A site made largely of helices asks a binder to solve two chemical problems at once: it must cover aromatic and aliphatic side chains while accommodating the charged and polar groups between them, which give up water at a cost. Coiled-coil-helix-coiled-coil-helix domain-containing protein 7, from Lymnaeoidea, presents such a surface, and the binder here is a nanobody of 118 residues. All structures and changes in binding are computed predictions, unconfirmed by measurement.

Target sequence: MPDDTDDERKLNVKNNHHRGKELRNQRAQNDPCLLENEMAMRCLDENAYDREKCRDFFKNYKNCRKFWSWIVSQRKKQGIEPNLPPPEERDQVKKDYLPMLLTKS

Starting nanobody: EVQLQASGGGLVQPGGSLRLSCAASGILSSDYVMSWYRQAPGKQREVVATIFPPDLIYYQDSVEGRFTISRDMAKNTVYLQMNSLKPEDTAVYFCNALSVLRGRRNYWGQGTQVTVSS

Predicted structure:
């Protein structure tokens, strides 16, 4: 999960808004599962940290990490850089490998 | 030469079980995304189950809870255990191996027929 301390962001709205966006962009470069992690953390916050109610969100985050871990390892093995695909390529990589997601009804 | 040898199909009664096998040669299955597809007469081929190494697994909604995909590394073989079979599962089942890193490498086995009598 991103480190999110509440008070500092409020005090410097203009600069912190731009800085927050840049920090999130940098984190997205390095963490292909940022959204999935945030969704799991939000579930905990909204449900008094009841993990059983949030099991599907944590499964989703775990699956995201397994998927990208395998992609990175295969790219490294074959000498493809960057080992983690940049954010703009990630949707296509998912589509290439997960046809179930493209054809779900 | 890459070959995927699918076997284990047959005729079973509703509620019965079958185990399909896909023996791979010419590739290591752990370097590929391995999937089972099926195609019923007059219908488009559809993905049933997919395994990303080592253990990330996806199932089509209609088979989740009844089918289990697995891999035996020593035999370089992928399995589909099919339990609680229904007439709707009747199809030719195909094994697939996919990698898209340095060009698309997409291999198919021959089909194995699964027939669930009504």
């Amino acid at each position: 999960m991103p480190d999110d301390t509440d008070d500092e962001r409020k005090l410097n709205v203009k600069n912190n808004h731009h800085r927050g966006k840049e920090l999130r962009n940098q984190r997205a470069q390095n963490d292909p599962c940022l959204l999935e992690n945030e969704m799991a953390m939000r579930c905990l916050d909204e449900n008094a940290y009841d993990r059983e109610k949030c099991r599907d969100f944590f499964k989703n985050y775990k699956n995201c990490r397994k998927f990208w871990s395998w992609i990175v390892s295969q790219r490294k093995k074959q000498g493809i850089e960057p080992n983690l695909p940049p954010p703009e390529e990630r949707d296509q990589v998912k589509k290439d490998y997960l046809p179930m997601l493209l054809t779900k009804s | 030469e890459v070959q995927l040898q699918a076997s284990g199909g047959g005729l079973v009664q509703p509620g019965g079980s079958l185990r399909l096998s896909c023996a791979a040669s010419g590739i290591l299955s752990s370097d590929y995304v391995m999937s089972w597809y099926r195609q019923a007469p007059g219908k488009q081929r559809e993905v049933v189950a997919t395994i990303f190494p080592p253990d990330l697994i996806y199932y089509q909604d209609s088979v989740e809870g009844r089918f289990t995909i697995s891999r035996d590394m020593a035999k370089n073989t992928v399995y589909l255990q099919m339990n609680s079979l229904k007439p709707e599962d009747t199809a030719v089942y195909f094994c697939n191996a996919l990698s898209v890193l340095r060009g698309r490498r997409n291999y198919w086995g021959q089909g194995t027929q699964v027939t669930v009598s009504s």

Numbering runs sequentially along each chain and follows no antibody scheme. In the starting model, binder V33, F52 and P53 gather around target W70, with the first two also reaching Y97. Binder D31 and D55 form salt bridges with target K77 and K66, respectively, while CDR3 lies against target Q74, Q78, I80, D96 and Y97.

## Mutant 1: positions 32, 59 and 100

What Y32→N, Y59→F and V100→I do to predicted binding, relative to the starting design, is reduce it greatly. Beforehand, binder Y32 grazes target W70 and binder Y59 grazes target M100, while binder V100 rests against target D96 and Y97, with a backbone hydrogen bond to the latter. The mutant cannot be placed reliably on the target, so its contacts are unknown and no single swap can be blamed.

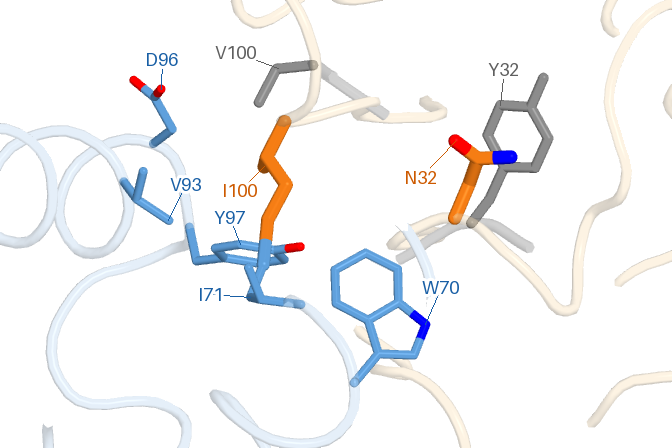
V100→I and Y32→N near target W70, D96 and Y97, with old side chains in gray, new ones in orange and target residues in blue. Dashes in these pictures mark polar contacts in a single prediction; a bond that most other predictions lack is treated as absent in the text.

## Mutant 2: position 32

Predicted binding with Y32→D alone worsens sharply, and no dependable pose emerges. The tyrosine's slight contact with target W70 hardly explains so large a loss. Its ring may support the shape of CDR1, or a carboxylate may be poorly tolerated near the indole.

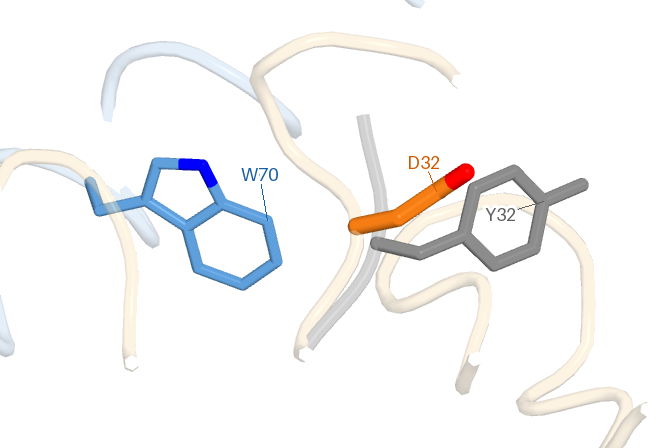
Y32→D beside target W70, with the mutant laid onto the earlier pose.

## Mutant 3: positions 32, 53 and 99

For the modelled complex, combining Y32→D, P53→D and S99→A is a strongly affinity-reducing change. Binder positions 32 and 99 lose their light contacts with target W70 and Y97, and D53 only brushes the indole that proline lay against. The pose shifts, breaking the salt bridge to target K66 and separating binder V33 from target Y97. Added charges plausibly suit this aromatic patch poorly, though Y32→D could suffice to explain the loss.

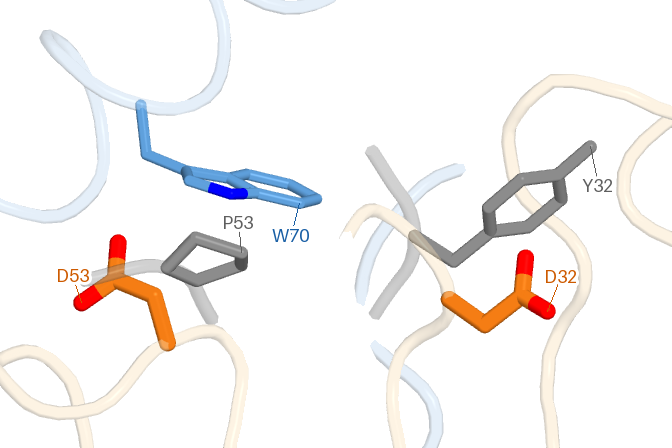
P53→D and Y32→D around target W70.

## Mutant 4: positions 32, 53 and 99 again

Consider Y32→D, P53→S and S99→A, which together are predicted to weaken binding severely. Serine puts no charge at binder position 53, but still removes the ring that meets target W70. With Y32→D also present and no trustworthy pose, the serine's own effect cannot be read here.

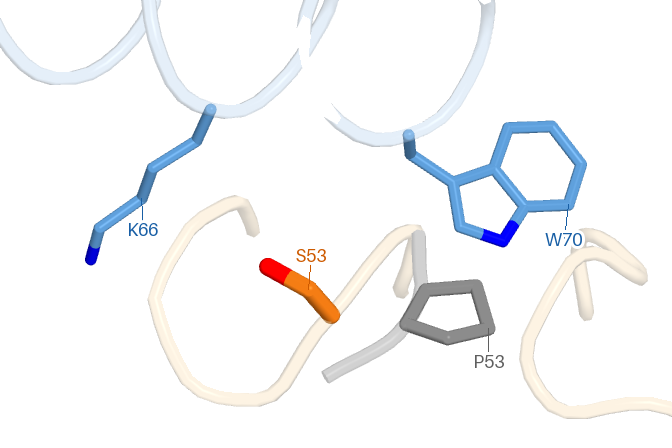
P53→S near target K66 and W70, superimposed on the earlier pose.

## Mutant 5: positions 33, 34 and 106

What V33→P, M34→V and N106→E do to predicted binding is improve it. Binder P33 keeps valine's contacts with target W70 and Y97 and adds M100, which binder V34 now also touches lightly. Binder position 106 makes no steady contact before or after.

Nearby, binder T50 now lies against target M100 and hydrogen-bonds to its backbone. Binder V47 moves from target M100 to L102, and binder F52 and Y58 release target L98. Proline restricts the backbone and offers a compact nonpolar ring, so it may help seat the methionine, but no swap is tested alone. All three are carried forward in the best design so far.

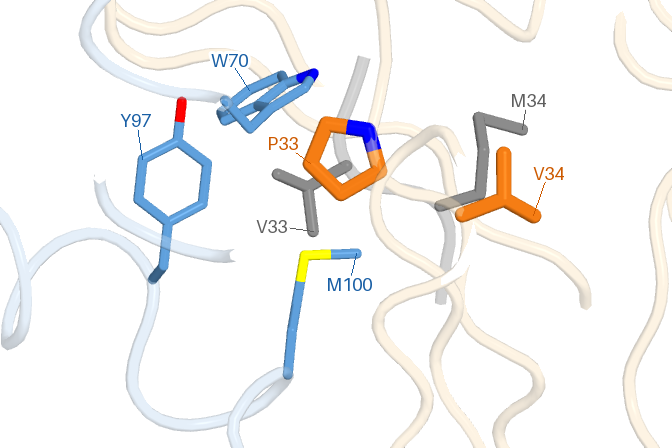
V33→P and M34→V with target W70, Y97 and M100.

## Mutant 6: position 56

Computed binding with L56→F falls far below that of the best design so far. Leucine fits against target N63, K66 and F67, whereas phenylalanine keeps only K66 and F67. Binder P53 gains a backbone hydrogen bond to target W70, but binder D55 loses its salt bridge to K66. The larger, flat ring probably disturbs the neighboring ion pair.

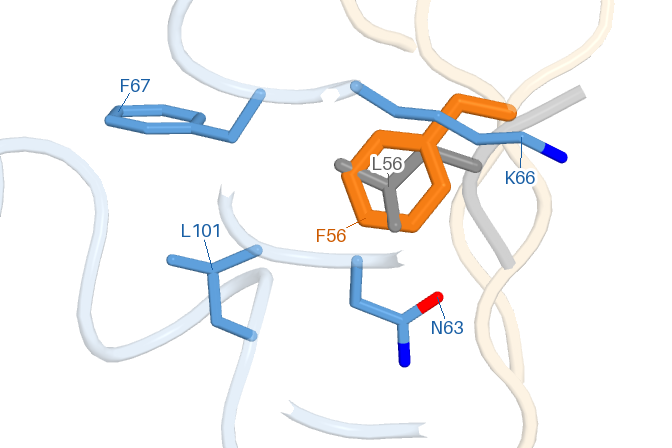
L56→F among target N63, K66, F67 and L101.

## Mutant 7: positions 32, 55 and 56

In the complex, Y32→R with D55→Y and L56→Q is predicted to lower affinity greatly. The nanobody adopts a different pose, in which R32 has no steady partner and Y55 and Q56 merely skim target L101 and N60, respectively. Removing both the charge that pairs with target K66 and the leucine against F67 may unseat CDR2, although the arginine could contribute too.

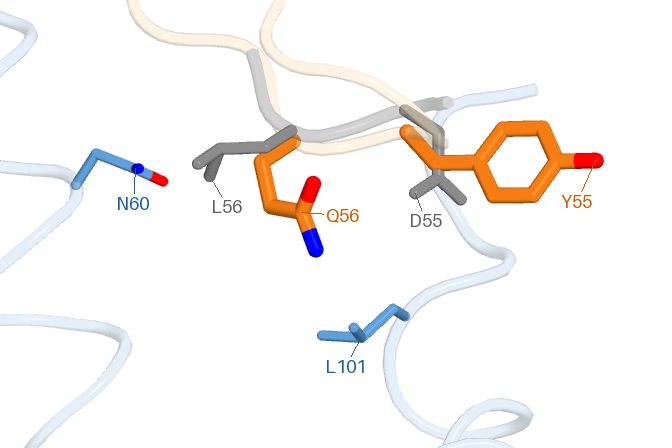
L56→Q and D55→Y near target N60 and L101, with the old binder laid onto the new pose.

## Mutant 8: position 58

Consider Y58→R, which makes modelled binding much weaker. Tyrosine lies against target L101 and L102. In a shifted pose, arginine instead meets target F57 and hydrogen-bonds to the backbone of target K53, while binder P33 loses target M100. A charged group seems a poor partner for the leucines, and the new contacts apparently do not compensate.

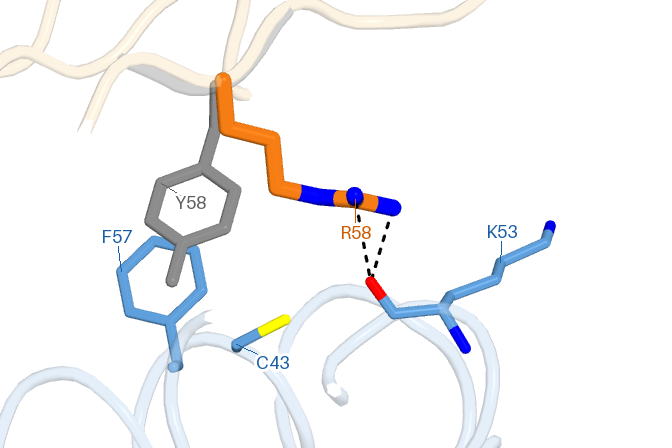
Y58→R with target C43, K53 and F57, the old binder being superimposed on the new pose.

## Mutant 9: position 53

The predicted effect of P53→S by itself is a large drop in binding. Proline sits against target W70, and with serine the nanobody finds no convincing placement. A small hydroxyl side chain supplies neither proline's nonpolar surface nor its backbone restraint, and either loss could matter.

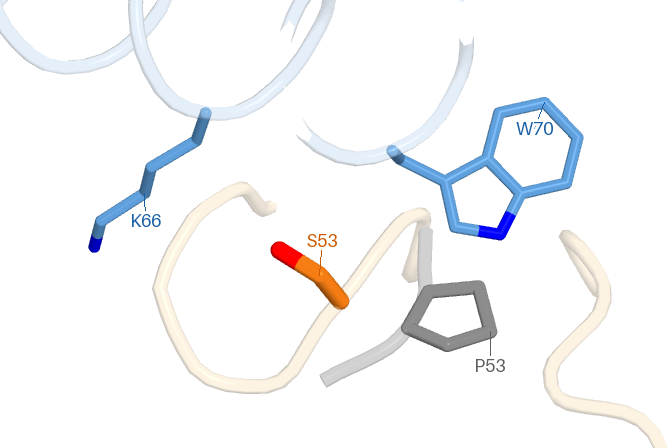
P53→S beside target K66 and W70, shown in the earlier pose.

## Mutant 10: positions 32, 57 and 101

Binding with Y32→W, I57→L and L101→R is expected to worsen greatly. Of the replaced residues, binder L101 is the most engaged, lying along target Q74, R75 and Q78. An arginine there might be repelled by R75, but the pose is too uncertain to show this, and the other swaps remain suspects.

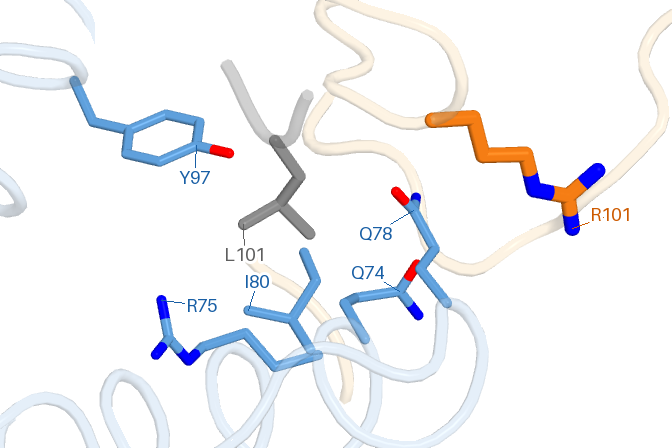
L101→R near target Q74, R75 and Q78, laid onto the earlier pose.

## Mutant 11: positions 33, 34 and 58

For the bound nanobody, P33→V, V34→M and Y58→F amount to a large predicted loss of affinity. The two reversions withdraw their positions from target M100, and binder T50 loses its hydrogen bond to that residue's backbone. Binder F58 keeps target L101 and trades L102 for N63, while the salt bridge from binder D61 to target K104 disappears. This fits a role for the contacts around M100, though the missing tyrosine hydroxyl may also count.

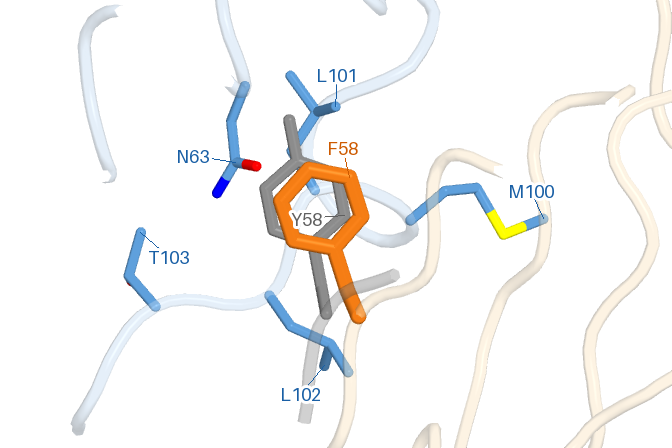
Y58→F among target N63, M100, L101 and L102.

## Mutant 12: positions 32, 55 and 102

Consider Y32→W, D55→E and R102→T, which sharply reduce computed binding. Binder R102 lies against target Q78 and I80 and hydrogen-bonds to the Q78 backbone, a reach that threonine probably lacks. Glutamate preserves the charge facing target K66 but lengthens its tether, and tryptophan adds bulk near target W70. No reliable pose is available to separate these effects.

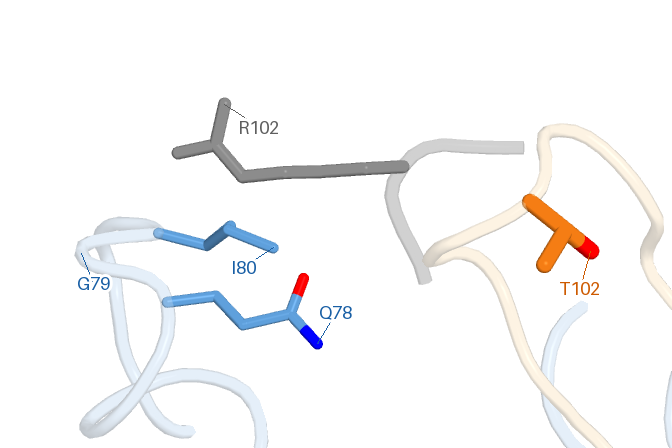
R102→T beside target Q78, G79 and I80, placed in the earlier pose.

## Mutant 13: positions 32, 53 and 101

What Y32→D, P53→S and L101→G do to predicted binding is weaken it severely, leaving the pose unresolved. The first two swaps are each damaging alone. Glycine also removes the side chain that covers target Q74, R75 and Q78, but any added cost is hidden.

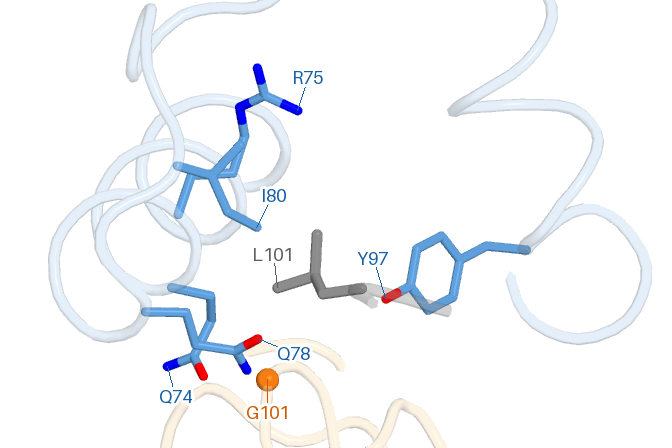
L101→G near target Q74, R75 and Q78, overlaid on the earlier pose.

## Mutant 14: position 53 again

Modelled binding with P53→Y worsens greatly. Tyrosine could in principle stack on target W70, yet no well-defined complex results. Since small serine and large tyrosine both fare badly, the position seems to depend on proline's particular shape or its hold on the CDR2 backbone.

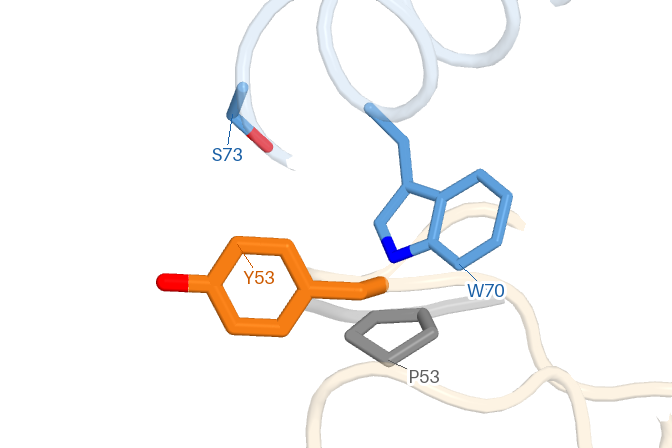
P53→Y with target W70 and S73, laid onto the earlier pose.

## Mutant 15: positions 35, 50 and 57

In the computed complex, S35→F with T50→L and I57→Q is a strongly affinity-reducing change. Binder position 35 switches from target M100 to Y97. Binder L50 still contacts M100 but lacks threonine's hydrogen bond to its backbone, and position 57 remains unengaged. Binder P33 also loses M100, suggesting that the bulkier side chains crowd the methionine out of place.

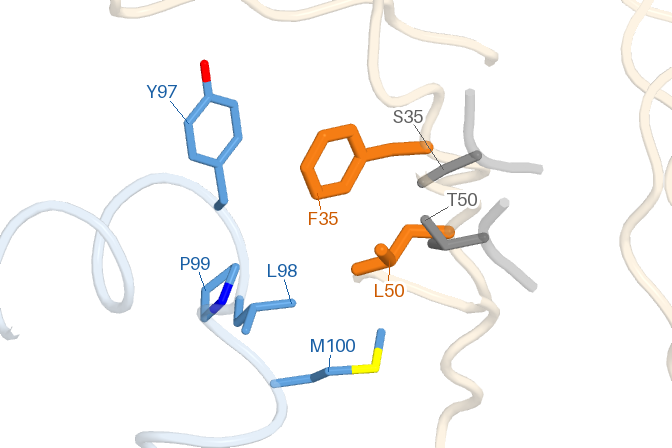
T50→L and S35→F against target Y97, L98, P99 and M100.

## Mutant 16: positions 30, 33 and 35

Consider S30→Q, P33→W and S35→F, which are expected to impair binding severely. Beforehand, binder S30 grazes target W70 and Q74, and binder P33 and S35 both meet target M100. Every swap adds bulk, so overfilling is a reasonable guess, but there is no credible pose to check it against.

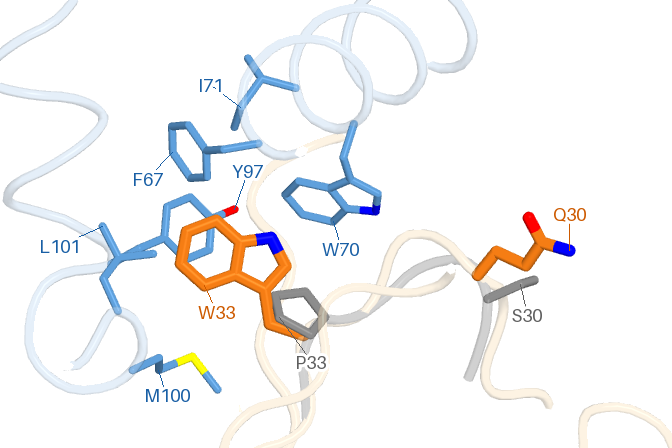
P33→W and S30→Q near target W70, Y97 and M100, shown in the earlier pose.

## Mutant 17: position 58 again

What Y58→L does to predicted binding, relative to the best design so far, is improve it. Leucine keeps target L101 and gives up L102, so the gain seems to arise elsewhere. Binder F52 now reaches target M100, and binder D55 adds packing and a backbone hydrogen bond to its salt bridge with target K66. A smaller side chain that stays nonpolar, unlike arginine, may let CDR2 settle closer. The swap is kept in the best design so far.

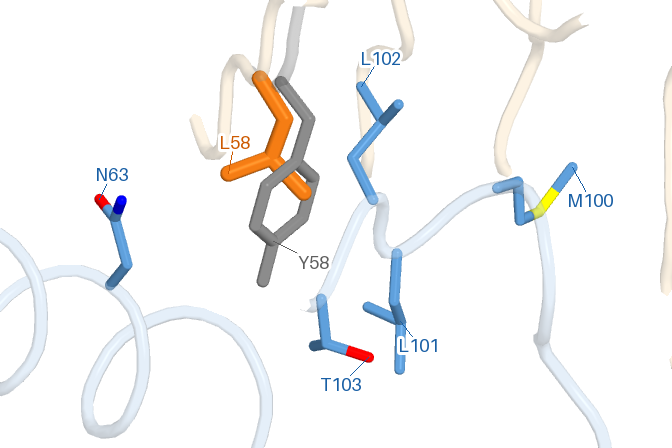
Y58→L among target N63, M100, L101 and L102.

## Mutant 18: positions 53, 56 and 57

Predicted binding with P53→S, L56→F and I57→M worsens. Binder S53 only skims target W70, F56 loses target N63, and M57, like isoleucine, has no steady partner. Binder L58 picks up N63 and F52 gains a backbone hydrogen bond to W70, but F52 leaves target M100 and the salt bridge to target K77 breaks. The direction agrees with the separate tests of P53→S and L56→F.

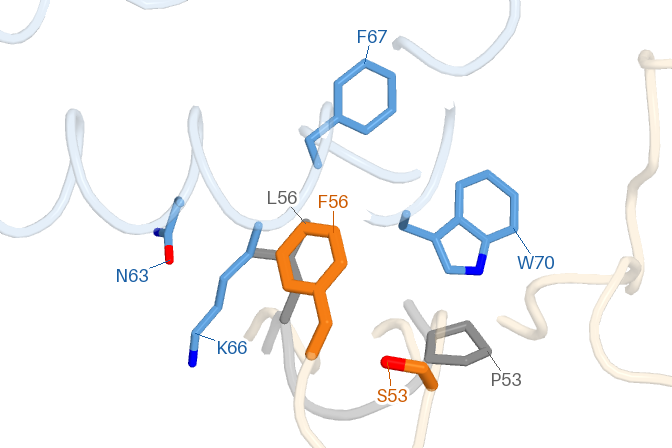
L56→F and P53→S with target N63, K66, F67 and W70.

## Mutant 19: positions 28, 33 and 53

For the modelled complex, L28→I, P33→V and P53→D together reduce affinity greatly. Binder position 28 makes no steady contact either way, V33 fails to reach target M100, and D53 scarcely meets target W70. The pose shifts, parting binder D31, S35 and Y37 from target K77, M100 and P99, respectively. Losing both prolines may loosen the loops around the indole, though their shares cannot be separated.

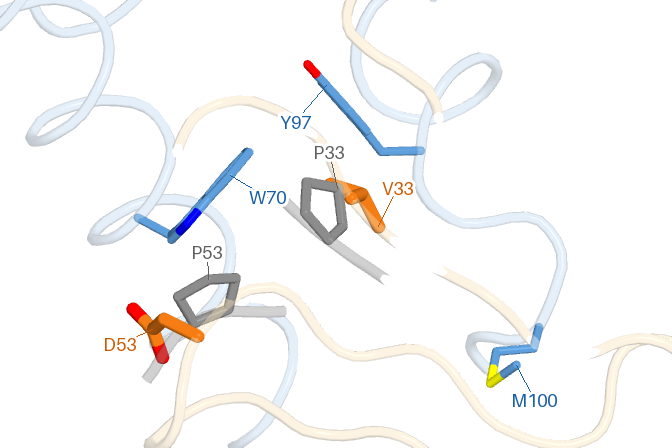
P33→V and P53→D beside target W70, Y97 and M100.

## The resulting design

The best design overall is mutant 17, which carries V33→P, M34→V, Y58→L and N106→E. It is predicted to bind far better than the start, and its interface is modelled with confidence.

Final sequence: EVQLQASGGGLVQPGGSLRLSCAASGILSSDYPVSWYRQAPGKQREVVATIFPPDLILYQDSVEGRFTISRDMAKNTVYLQMNSLKPEDTAVYFCNALSVLRGRREYWGQGTQVTVSS

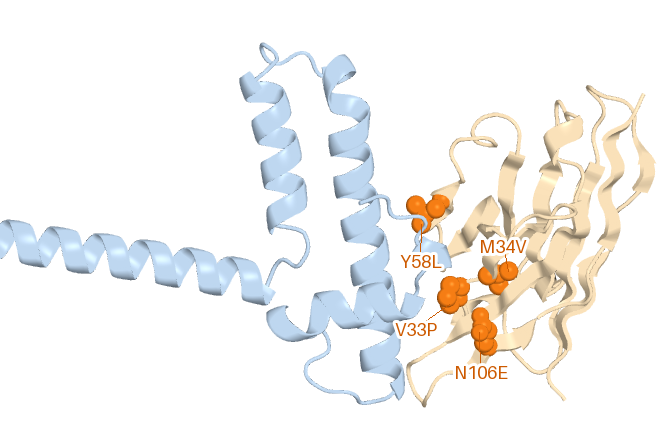
The whole final complex, with the target pale blue, the binder pale orange and side chains that differ from the start as orange spheres.

## What the target asks of a binder

The predictions favor a closely fitted nonpolar center over target F67, W70, Y97, M100 and L101. The binder's aromatic F52 spans this patch, with prolines at 33 and 53 against W70. Small S35 and hydrogen-bonding T50 accommodate M100, and leucines suit binder positions 56 and 58. Single swaps support the choices at 53, 56 and 58, while those at 33, 35 and 50 rest on combined changes.

Around this center, the favored design sets acidic D31, D55, D61 and E64 against target K77, K66, K104 and K59, respectively. In CDR3, aliphatic L98 and V100 cover target Y97, binder L101 and R102 meet target Q78, and binder R104 hydrogen-bonds to the backbone of target D96.

The predictions disfavor replacing binder P53, placing phenylalanine at 56 or arginine at 58 and, less certainly, adding bulk around target M100. They also favor keeping binder Y32: its contact with the target is slight, yet every mutant that replaces it is predicted to bind far more weakly.